# Questions on a nanobody and its DUF4936 target

The starting design is a 123-residue nanobody that sits across a largely acidic helical stretch of its target, a DUF4936 family protein from Pseudomonadota, and reaches a neighbouring loop. Every structure and outcome here is computed rather than measured.

Target: MVSYYIYYRVRPDLAPSAARATLGALQAALARRTGVRGRLLHRADDAATFMEIYDDVSDADRFEDALRDEVDAHRADELLVPGTSRHMERFVPCA

Starting nanobody: QVQLVESGGGLVQAGGSLRLSCTASGRTSSIYAMAWFRQAPGKERDRVSAIRLKSGRTWYHDSVKGRFTISRDNAKNTVYLQMNSLKPEDTAVYYCAAGNWNWNLEESDVDYWGQGTQVTVSS

Here is the predicted structure of the unmutated complex.
């Protein structure tokens, strides 16, 4: 099983509610396709820095394909501070 | 693992054309975007063009807009860079690049690089 932690900074000129609406729609589409329910958080001291969390994913390849599709379909890359990226880290249970 | 192999480089006179190809092999379903970078002698490596493989969205550096066209053939796992109206300033090593997660493909976002192919534009 793989857990995903995805963080990035959203453009400060974008309303936070608009960013949350797009990211919420992305996560809803992922849940419909994959059954994986994500969480969306922002940094306590910076409301423009977001974290998407997807815990205990059993079919990592299928989930990752769906995530790429939904990032593209929702144009989630266009929310970001220009020249920055969605940073992904994958974690597995300790042996 | 993904391997990228470029071809199509060479010597061409100013005003001429070249078509570069980059074929991906290995776990190609993980590739989100592909790009061309170039590095001229004594300069930093710069992004030339990029393409999101599934949607076909493209990006071009302003210096090549209208002269270069990036395209894809997903059945062959290949992207192309058609370079028209070449100038001596286009002389560089051209690198194919691929990224698993980001289509804007800054150099730090590149997961896989090709070996590079030389393009030389003579005046």
């Amino acid at each position: 099983m793989v857990s995903y932690y995805i963080y990035y900074r959203v453009r400060p000129d974008l309303a936070p509610s608009a960013a949350r609406a797009t990211l919420g729609a992305l996560q809803a589409a992922l849940a419909r396709r994959t059954g994986v329910r994500g969480r969306l958080l922002h940094r306590a001291d910076d409301a423009a820095t977001f974290m998407e969390i997807y815990d205990d994913v059993s079919d990592a390849d299928r989930f990752e394909d769906a995530l790429r599709d939904e990032v593209d379909a929702h144009r989630a890359d266009e929310l970001l501070v220009p020249g920055t990226s969605r940073h992904m880290e994958r974690f597995v249970p300790c042996a | 693992q993904v391997q990228l192999v470029e071809s199509g480089g060479g010597l061409v006179q100013a005003g001429g054309s070249l078509r570069l190809s980059c074929t991906a092999s290995g776990r190609t379903s993980s590739i989100y975007a592909m790009a061309w970078f170039r590095q001229a002698p004594g300069k930093e490596r710069d992004r030339v063009s990029a393409i999101r493989l599934k949607s076909g969205r493209t990006w071009y550096h302003d210096s090549v807009k209208g002269r270069f066209t990036i395209s894809r053939d997903n059945a062959k796992n290949t992207v192309y860079l058609q370079m028209n109206s070449l100038k001596p300033e286009d002389t560089a090593v051209y690198y194919c690049a691929a990224g698993n997660w980001n289509w804007n493909l800054e150099e730090s976002d590149v997961d896989y690089w090709g070996q590079g192919t030389q393009v030389t534009v003579s005046s």

Numbering is sequential along each chain, not by an antibody scheme. The nanobody's CDR1 loop meets target Asp61, Arg68 and Asp72, while CDR2 offers positive charges to target Asp69, Asp72, Asp77 and Glu78. CDR3 lays Trp101 against the target's helix and strand and hydrogen-bonds to target Asp77, Ser85 and Arg86.

All substitutions are in the nanobody. Each mutant is made from, and compared with, the best design so far, called the parent.

## 1. Trp103Phe + Glu106Ile

Q: In CDR3, Trp103 rests against target Asp77 and hydrogen-bonds to it, while Glu106 grazes target Gly83. Does Trp103Phe + Glu106Ile make predicted binding better or worse?

A: Better, and this mutant becomes the parent. Phe103 only brushes Asp77, but Ile106 settles against Gly83 and nanobody Asn102 against target Arg86. The salt bridge from nanobody Arg57 to target Asp72 drops out. Nonpolar isoleucine may suit the target's loop, though neither substitution can be credited alone.

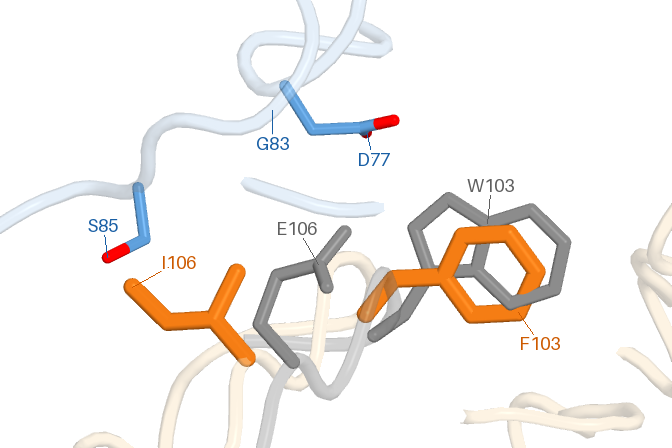
Trp103Phe and Glu106Ile with target Asp77, Gly83 and Ser85; close-ups show old side chains gray, new ones orange and target residues blue. Here and below, any dashes link polar atoms that lie close in one sampled model; only those that persist from model to model count as bonds in the text.

## 2. Ser29Ala + Asn100Met

Q: Ser29 in CDR1 has no lasting target contact, and Asn100 in CDR3 hydrogen-bonds through its backbone to target Arg68. Is Ser29Ala + Asn100Met predicted to bind worse?

A: No, about equally, so the parent stays. Ala29 remains unengaged, and Met100 keeps the backbone bond, which needs no particular side chain.

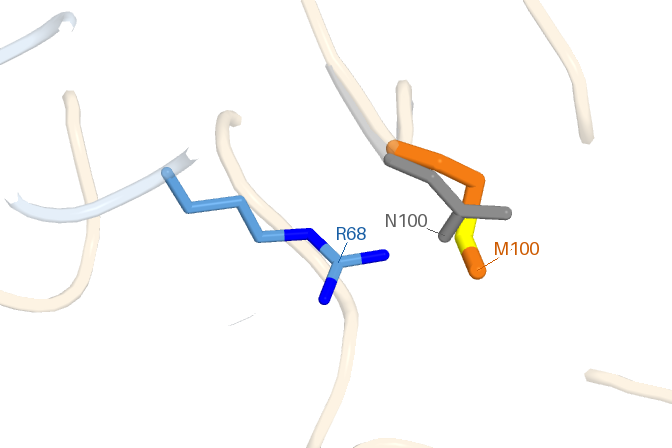
Asn100Met with target Arg68.

## 3. Arg57Lys

Q: Arg57 in CDR2 forms salt bridges with target Asp77 and Glu78 and lies against the like-charged target Arg75. Does Arg57Lys affect predicted binding?

A: It seems to: binding weakens. Lys57 keeps only the Glu78 bridge, and nanobody Tyr32 and Ser55 lose hydrogen bonds to target Asp72. Arginine's broad guanidinium group probably spans these acids better than lysine's compact tip.

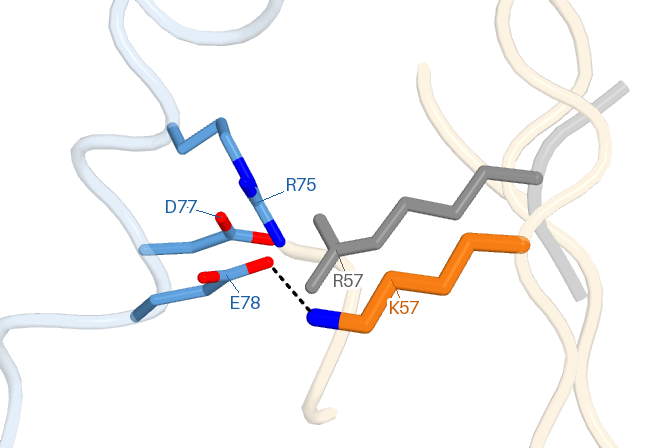
Arg57Lys with target Arg75, Asp77 and Glu78.

## 4. Arg52Val

Q: Arg52 in CDR2 leans on target Asp72 and forms a salt bridge with it. Does Arg52Val leave modelled binding better or worse?

A: Better, making this the new parent. Val52 still touches Asp72, nanobody Arg57 regains its bridge to that acid, and nanobody Lys54 lies against target Asp69. A small side chain may relieve crowding among CDR2's positive charges.

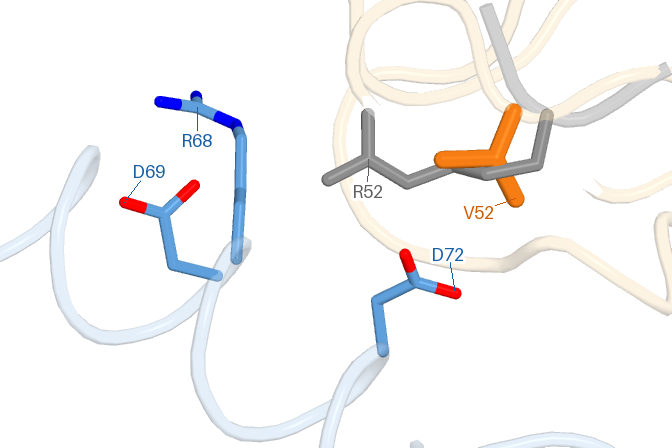
Arg52Val with target Arg68, Asp69 and Asp72.

## 5. Ser30Gly + Tyr32Asp

Q: In CDR1, Ser30's backbone hydrogen-bonds to target Arg68, and Tyr32 lies across target Arg68 and Asp72. Should we expect Ser30Gly + Tyr32Asp to bind worse?

A: Yes, far worse in the prediction. Asp32 gains a salt bridge with Arg68 but leaves Asp72, and both Gly30 and nanobody Asn100 lack the backbone bonds to Arg68. The new charge pair apparently cannot repay those losses.

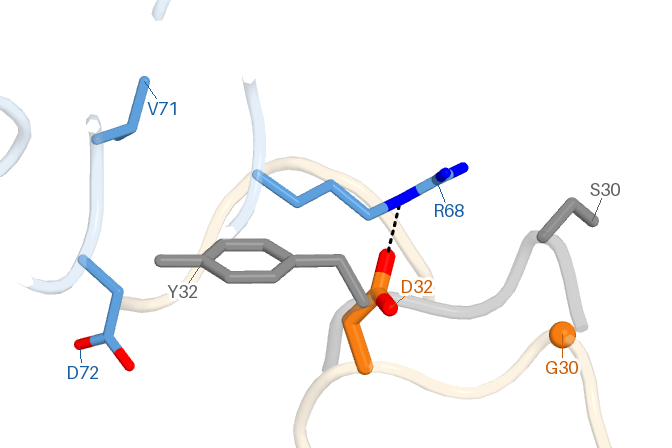
Tyr32Asp and Ser30Gly with target Arg68, Val71 and Asp72.

## 6. Ser55Leu + Asn104Asp

Q: Ser55 in CDR2 hydrogen-bonds to target Asp72, and Asn104 in CDR3 skims target Asp77, Leu80, Thr84 and Ser85. Does Ser55Leu + Asn104Asp change computed binding?

A: It seems to: binding weakens greatly, and no reliable pose emerges. Leucine has no hydroxyl for Asp72, and Asp104 could repel Asp77. Either might be responsible.

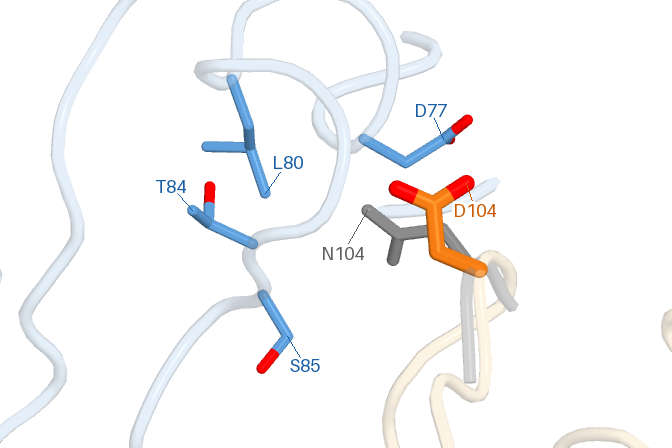
Asn104Asp, laid onto the parent's pose, with target Asp77, Leu80, Thr84 and Ser85.

## 7. Ser30Trp + Tyr32Arg

Q: Ser30 bonds through its backbone to target Arg68, and Tyr32 covers target Arg68 and Asp72. Is predicted binding better or worse with Ser30Trp + Tyr32Arg?

A: Worse. Trp30 finds no steady partner, while Arg32 bridges to target Asp65 but presses against the like-charged Arg68. Nanobody Val52 comes away from Asp72, suggesting a disturbed fit along the helix.

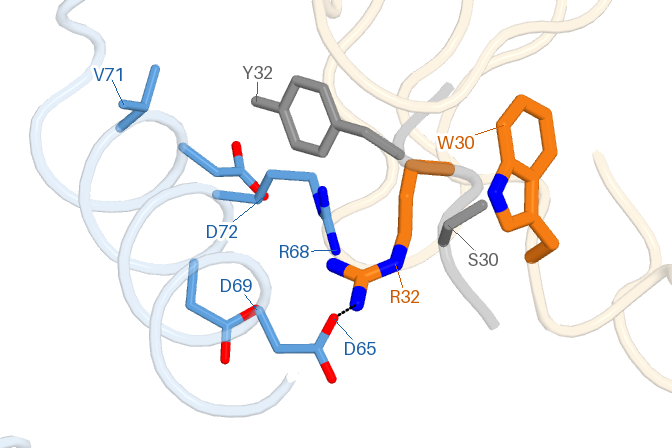
Tyr32Arg and Ser30Trp with target Asp65, Arg68, Asp69, Val71 and Asp72.

## 8. Tyr32Leu + Ser55His

Q: Tyr32 and Ser55 both meet target Asp72, by packing and hydrogen bonding respectively. Is Tyr32Leu + Ser55His predicted to bind worse?

A: Yes, far worse, and the nanobody cannot be placed with confidence. Losing a flat ring and enlarging a small polar residue may both unsettle the fit around Asp72.

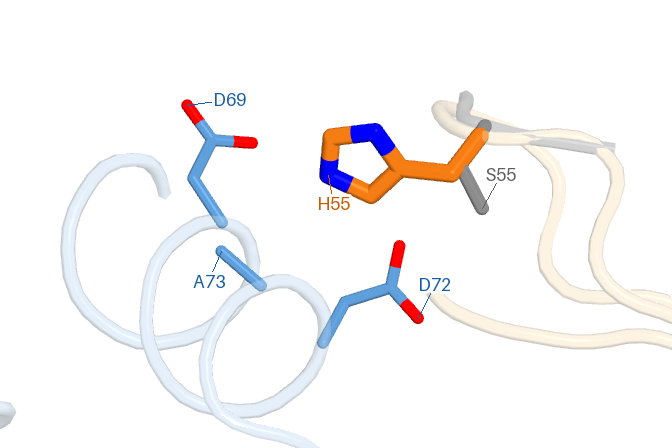
Ser55His, laid onto the parent's pose, with target Asp69, Asp72 and Ala73.

## 9. Tyr32Phe + Lys54Glu

Q: Tyr32 touches target Arg68 and Asp72, while Lys54 in CDR2 lies against target Asp69 in a salt bridge. Does Tyr32Phe + Lys54Glu affect modelled binding?

A: It appears to: binding weakens. Phe32 keeps only Arg68, and Glu54 makes no lasting contact. Repulsion from Asp69 is plausible, but the missing tyrosine hydroxyl may also matter.

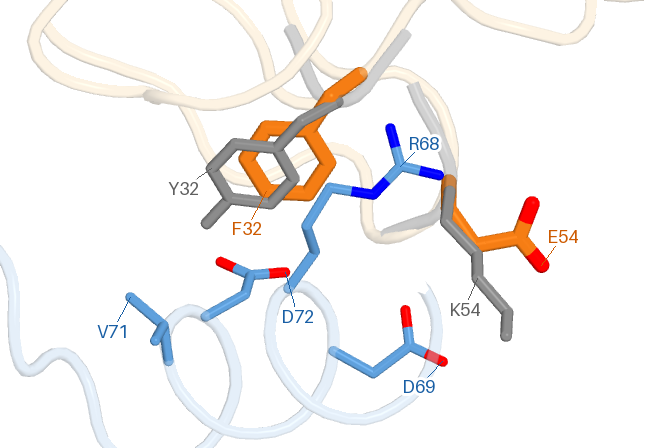
Tyr32Phe and Lys54Glu with target Arg68, Asp69, Val71 and Asp72.

## 10. Trp101Asp + Asn104Ile

Q: Trp101 nestles against target Glu64, Leu67, Arg68 and Met88, whereas Asn104 lightly touches target Asp77 and the following loop. Does Trp101Asp + Asn104Ile make predicted binding better or worse?

A: Far worse, with no convincing placement. A small charged group is probably a poor replacement for a ring beside leucine and methionine, though Ile104 may share the blame.

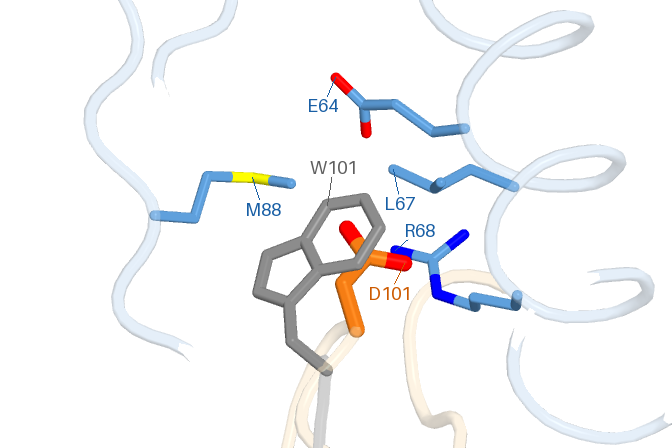
Trp101Asp, laid onto the parent's pose, with target Glu64, Leu67, Arg68 and Met88.

## 11. Tyr32Met + Arg57Tyr

Q: Tyr32 spans target Arg68 and Asp72, and Arg57 bridges to target Asp72, Asp77 and Glu78. Is Tyr32Met + Arg57Tyr computed to bind worse?

A: Yes, far worse, and the pose is uncertain. Removing both a ring from the helix and a positive charge from the acidic cluster likely leaves too little to position the nanobody.

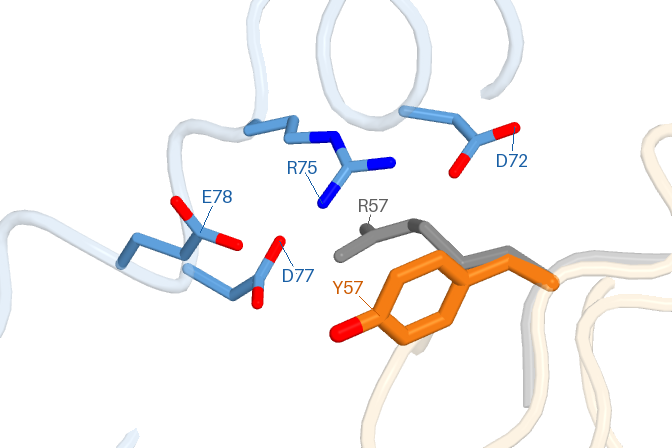
Arg57Tyr, laid onto the parent's pose, with target Asp72, Arg75, Asp77 and Glu78.

## 12. Trp101Lys

Q: Trp101 covers target Glu64, Leu67, Arg68 and Met88. Does Trp101Lys alone alter predicted binding?

A: It seems to: binding weakens sharply. Lys101 merely grazes Arg68, and nanobody Ser30 loses its bond to that residue. Despite the nearby Glu64, this patch appears to need broad nonpolar contact more than charge.

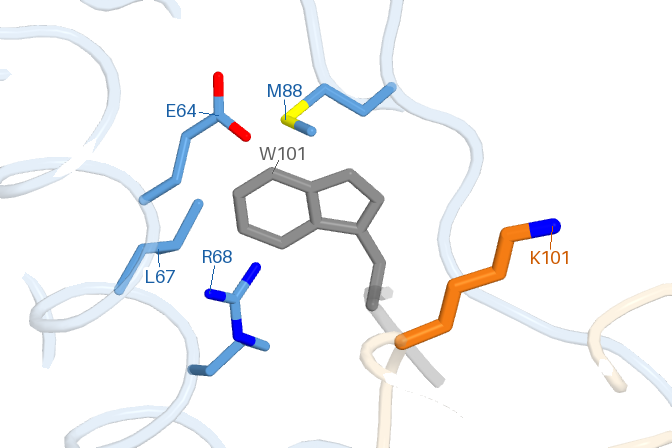
Trp101Lys with target Glu64, Leu67, Arg68 and Met88.

## 13. Lys54Tyr

Q: Lys54 pairs its charge with target Asp69 and lies against it. Does Lys54Tyr leave modelled binding better or worse?

A: Far worse, and no trustworthy pose is found. Tyrosine, like glutamate earlier, cannot form that salt bridge, and its bulk may also be hard to accommodate.

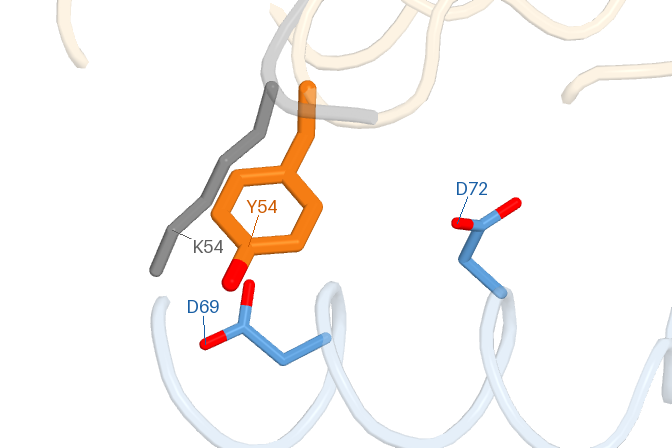
Lys54Tyr with target Asp69 and Asp72.

## 14. Tyr32Arg

Q: Tyr32 rests on target Arg68 and Asp72. Is Tyr32Arg, this time alone, predicted to bind worse?

A: Yes, far worse. Arg32 again reaches target Asp65 while crowding Arg68, and nanobody Ser30 and Val52 lose their contacts. With aspartate also faring badly, a neutral ring seems to suit this mixed-charge surface. The contacts do not explain why adding Ser30Trp softened the loss.

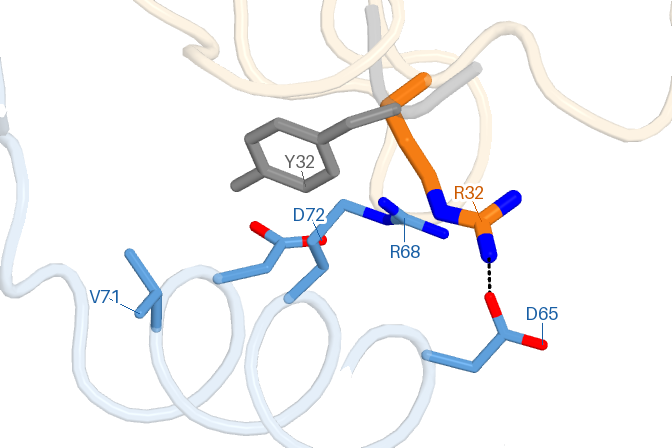
Tyr32Arg with target Asp65, Arg68, Val71 and Asp72.

## 15. Asn100Glu + Phe103Tyr

Q: Asn100's backbone bonds to target Arg68, and Phe103 just brushes target Asp77. Does Asn100Glu + Phe103Tyr affect computed binding?

A: It seems to: binding weakens greatly. Yet Glu100 keeps the backbone bond and Tyr103 makes fuller contact with Asp77, so the contacts offer no explanation. Extra negative charge near an acidic surface is one possibility.

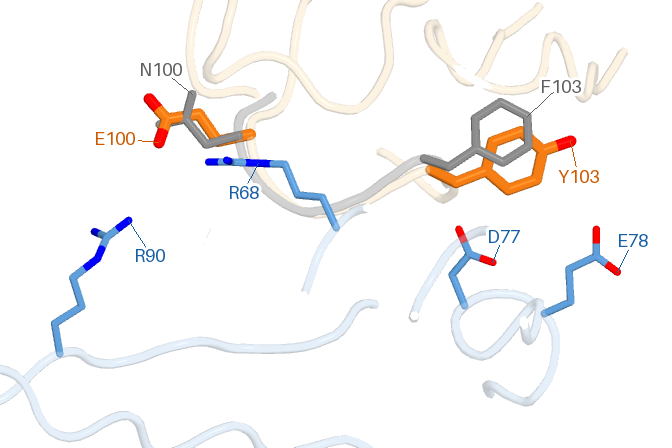
Asn100Glu and Phe103Tyr with target Arg68, Asp77, Glu78 and Arg90.

## 16. Arg57Tyr

Q: Arg57 pairs with target Asp72, Asp77 and Glu78, beside target Arg75. Is predicted binding better or worse with Arg57Tyr alone?

A: Far worse. Tyr57 lies against Arg75 and hydrogen-bonds to Glu78, but the salt bridges are gone. They evidently outweigh any relief from repulsion by Arg75.

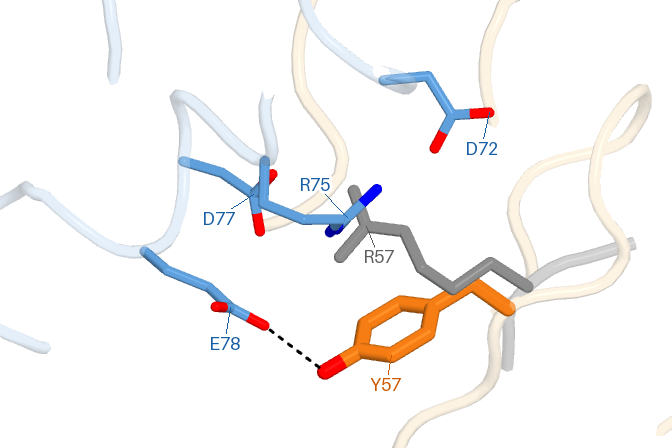
Arg57Tyr with target Asp72, Arg75, Asp77 and Glu78.

## 17. Trp101Tyr + Asn102Gln

Q: Trp101 touches target Glu64, Leu67, Arg68 and Met88, while Asn102 lies along target Ser85 and Arg86, bonding to the latter's backbone. Is Trp101Tyr + Asn102Gln predicted to bind worse?

A: Yes, far worse. Tyr101 leaves the helix for target Met88 and Arg90, and Gln102 retains only the hydrogen bond. A smaller ring may not fill tryptophan's place, though the substitutions are not tested separately.

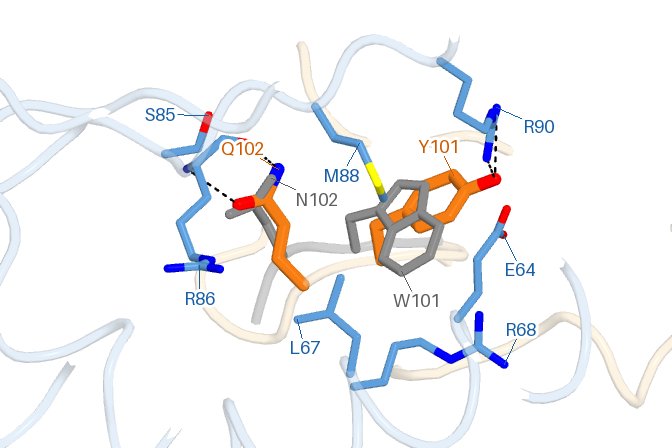
Trp101Tyr and Asn102Gln with target Glu64, Leu67, Arg68, Ser85, Arg86, Met88 and Arg90.

## 18. Arg57Lys + Ile106Gln

Q: Arg57 engages target Asp72, Asp77 and Glu78, and Ile106 sits against target Gly83. Does Arg57Lys + Ile106Gln change modelled binding?

A: It seems to: binding weakens markedly. Lys57 holds Asp77 and Glu78 but misses Asp72, and Gln106 only skims Gly83. Lysine alone hurt an earlier parent, and lost loop packing may add to the cost.

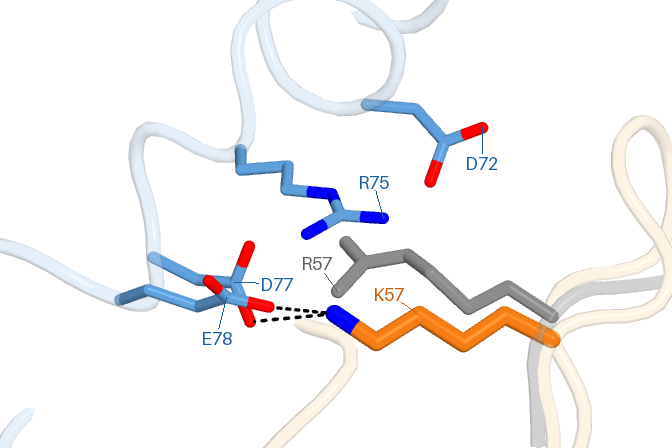
Arg57Lys with target Asp72, Arg75, Asp77 and Glu78.

## What the target wants

The best design is mutant 4, carrying Arg52Val + Trp103Phe + Glu106Ile. It is predicted to bind far better than the start, with moderate confidence in its interface.

Final nanobody: QVQLVESGGGLVQAGGSLRLSCTASGRTSSIYAMAWFRQAPGKERDRVSAIVLKSGRTWYHDSVKGRFTISRDNAKNTVYLQMNSLKPEDTAVYYCAAGNWNFNLIESDVDYWGQGTQVTVSS

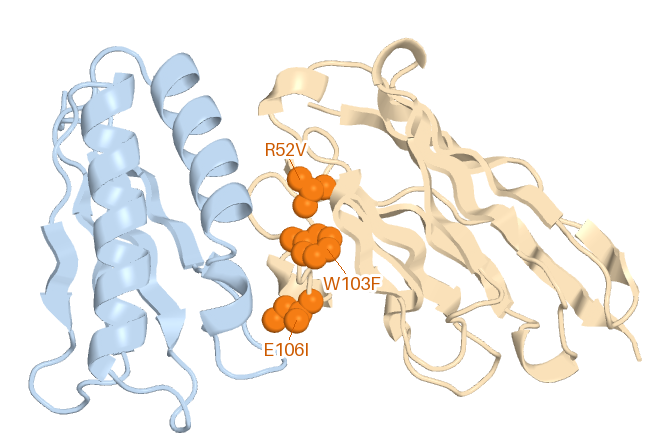
The whole final complex, target pale blue and nanobody pale orange, with side chains that differ from the start as orange spheres.

The predictions favor a nanobody with Trp101 against target Leu67 and Met88, and Tyr32 across target Arg68 and Asp72. They favor positive charge in specific places: Lys54 at target Asp69, and Arg57 among target Asp72, Asp77 and Glu78. At nanobody position 52, small nonpolar valine does better than arginine.

Evidence from paired substitutions is less certain, but supports keeping the nanobody's small polar Ser55 by target Asp72, Asn102 along the target's loop, and Phe103 together with Ile106. The backbones of nanobody residues 30 and 100 hold target Arg68.

The predictions argue against charge at nanobody positions 32 and 101, against replacing Lys54 or Arg57, and, more tentatively, against adding acidic side chains near this already acidic surface.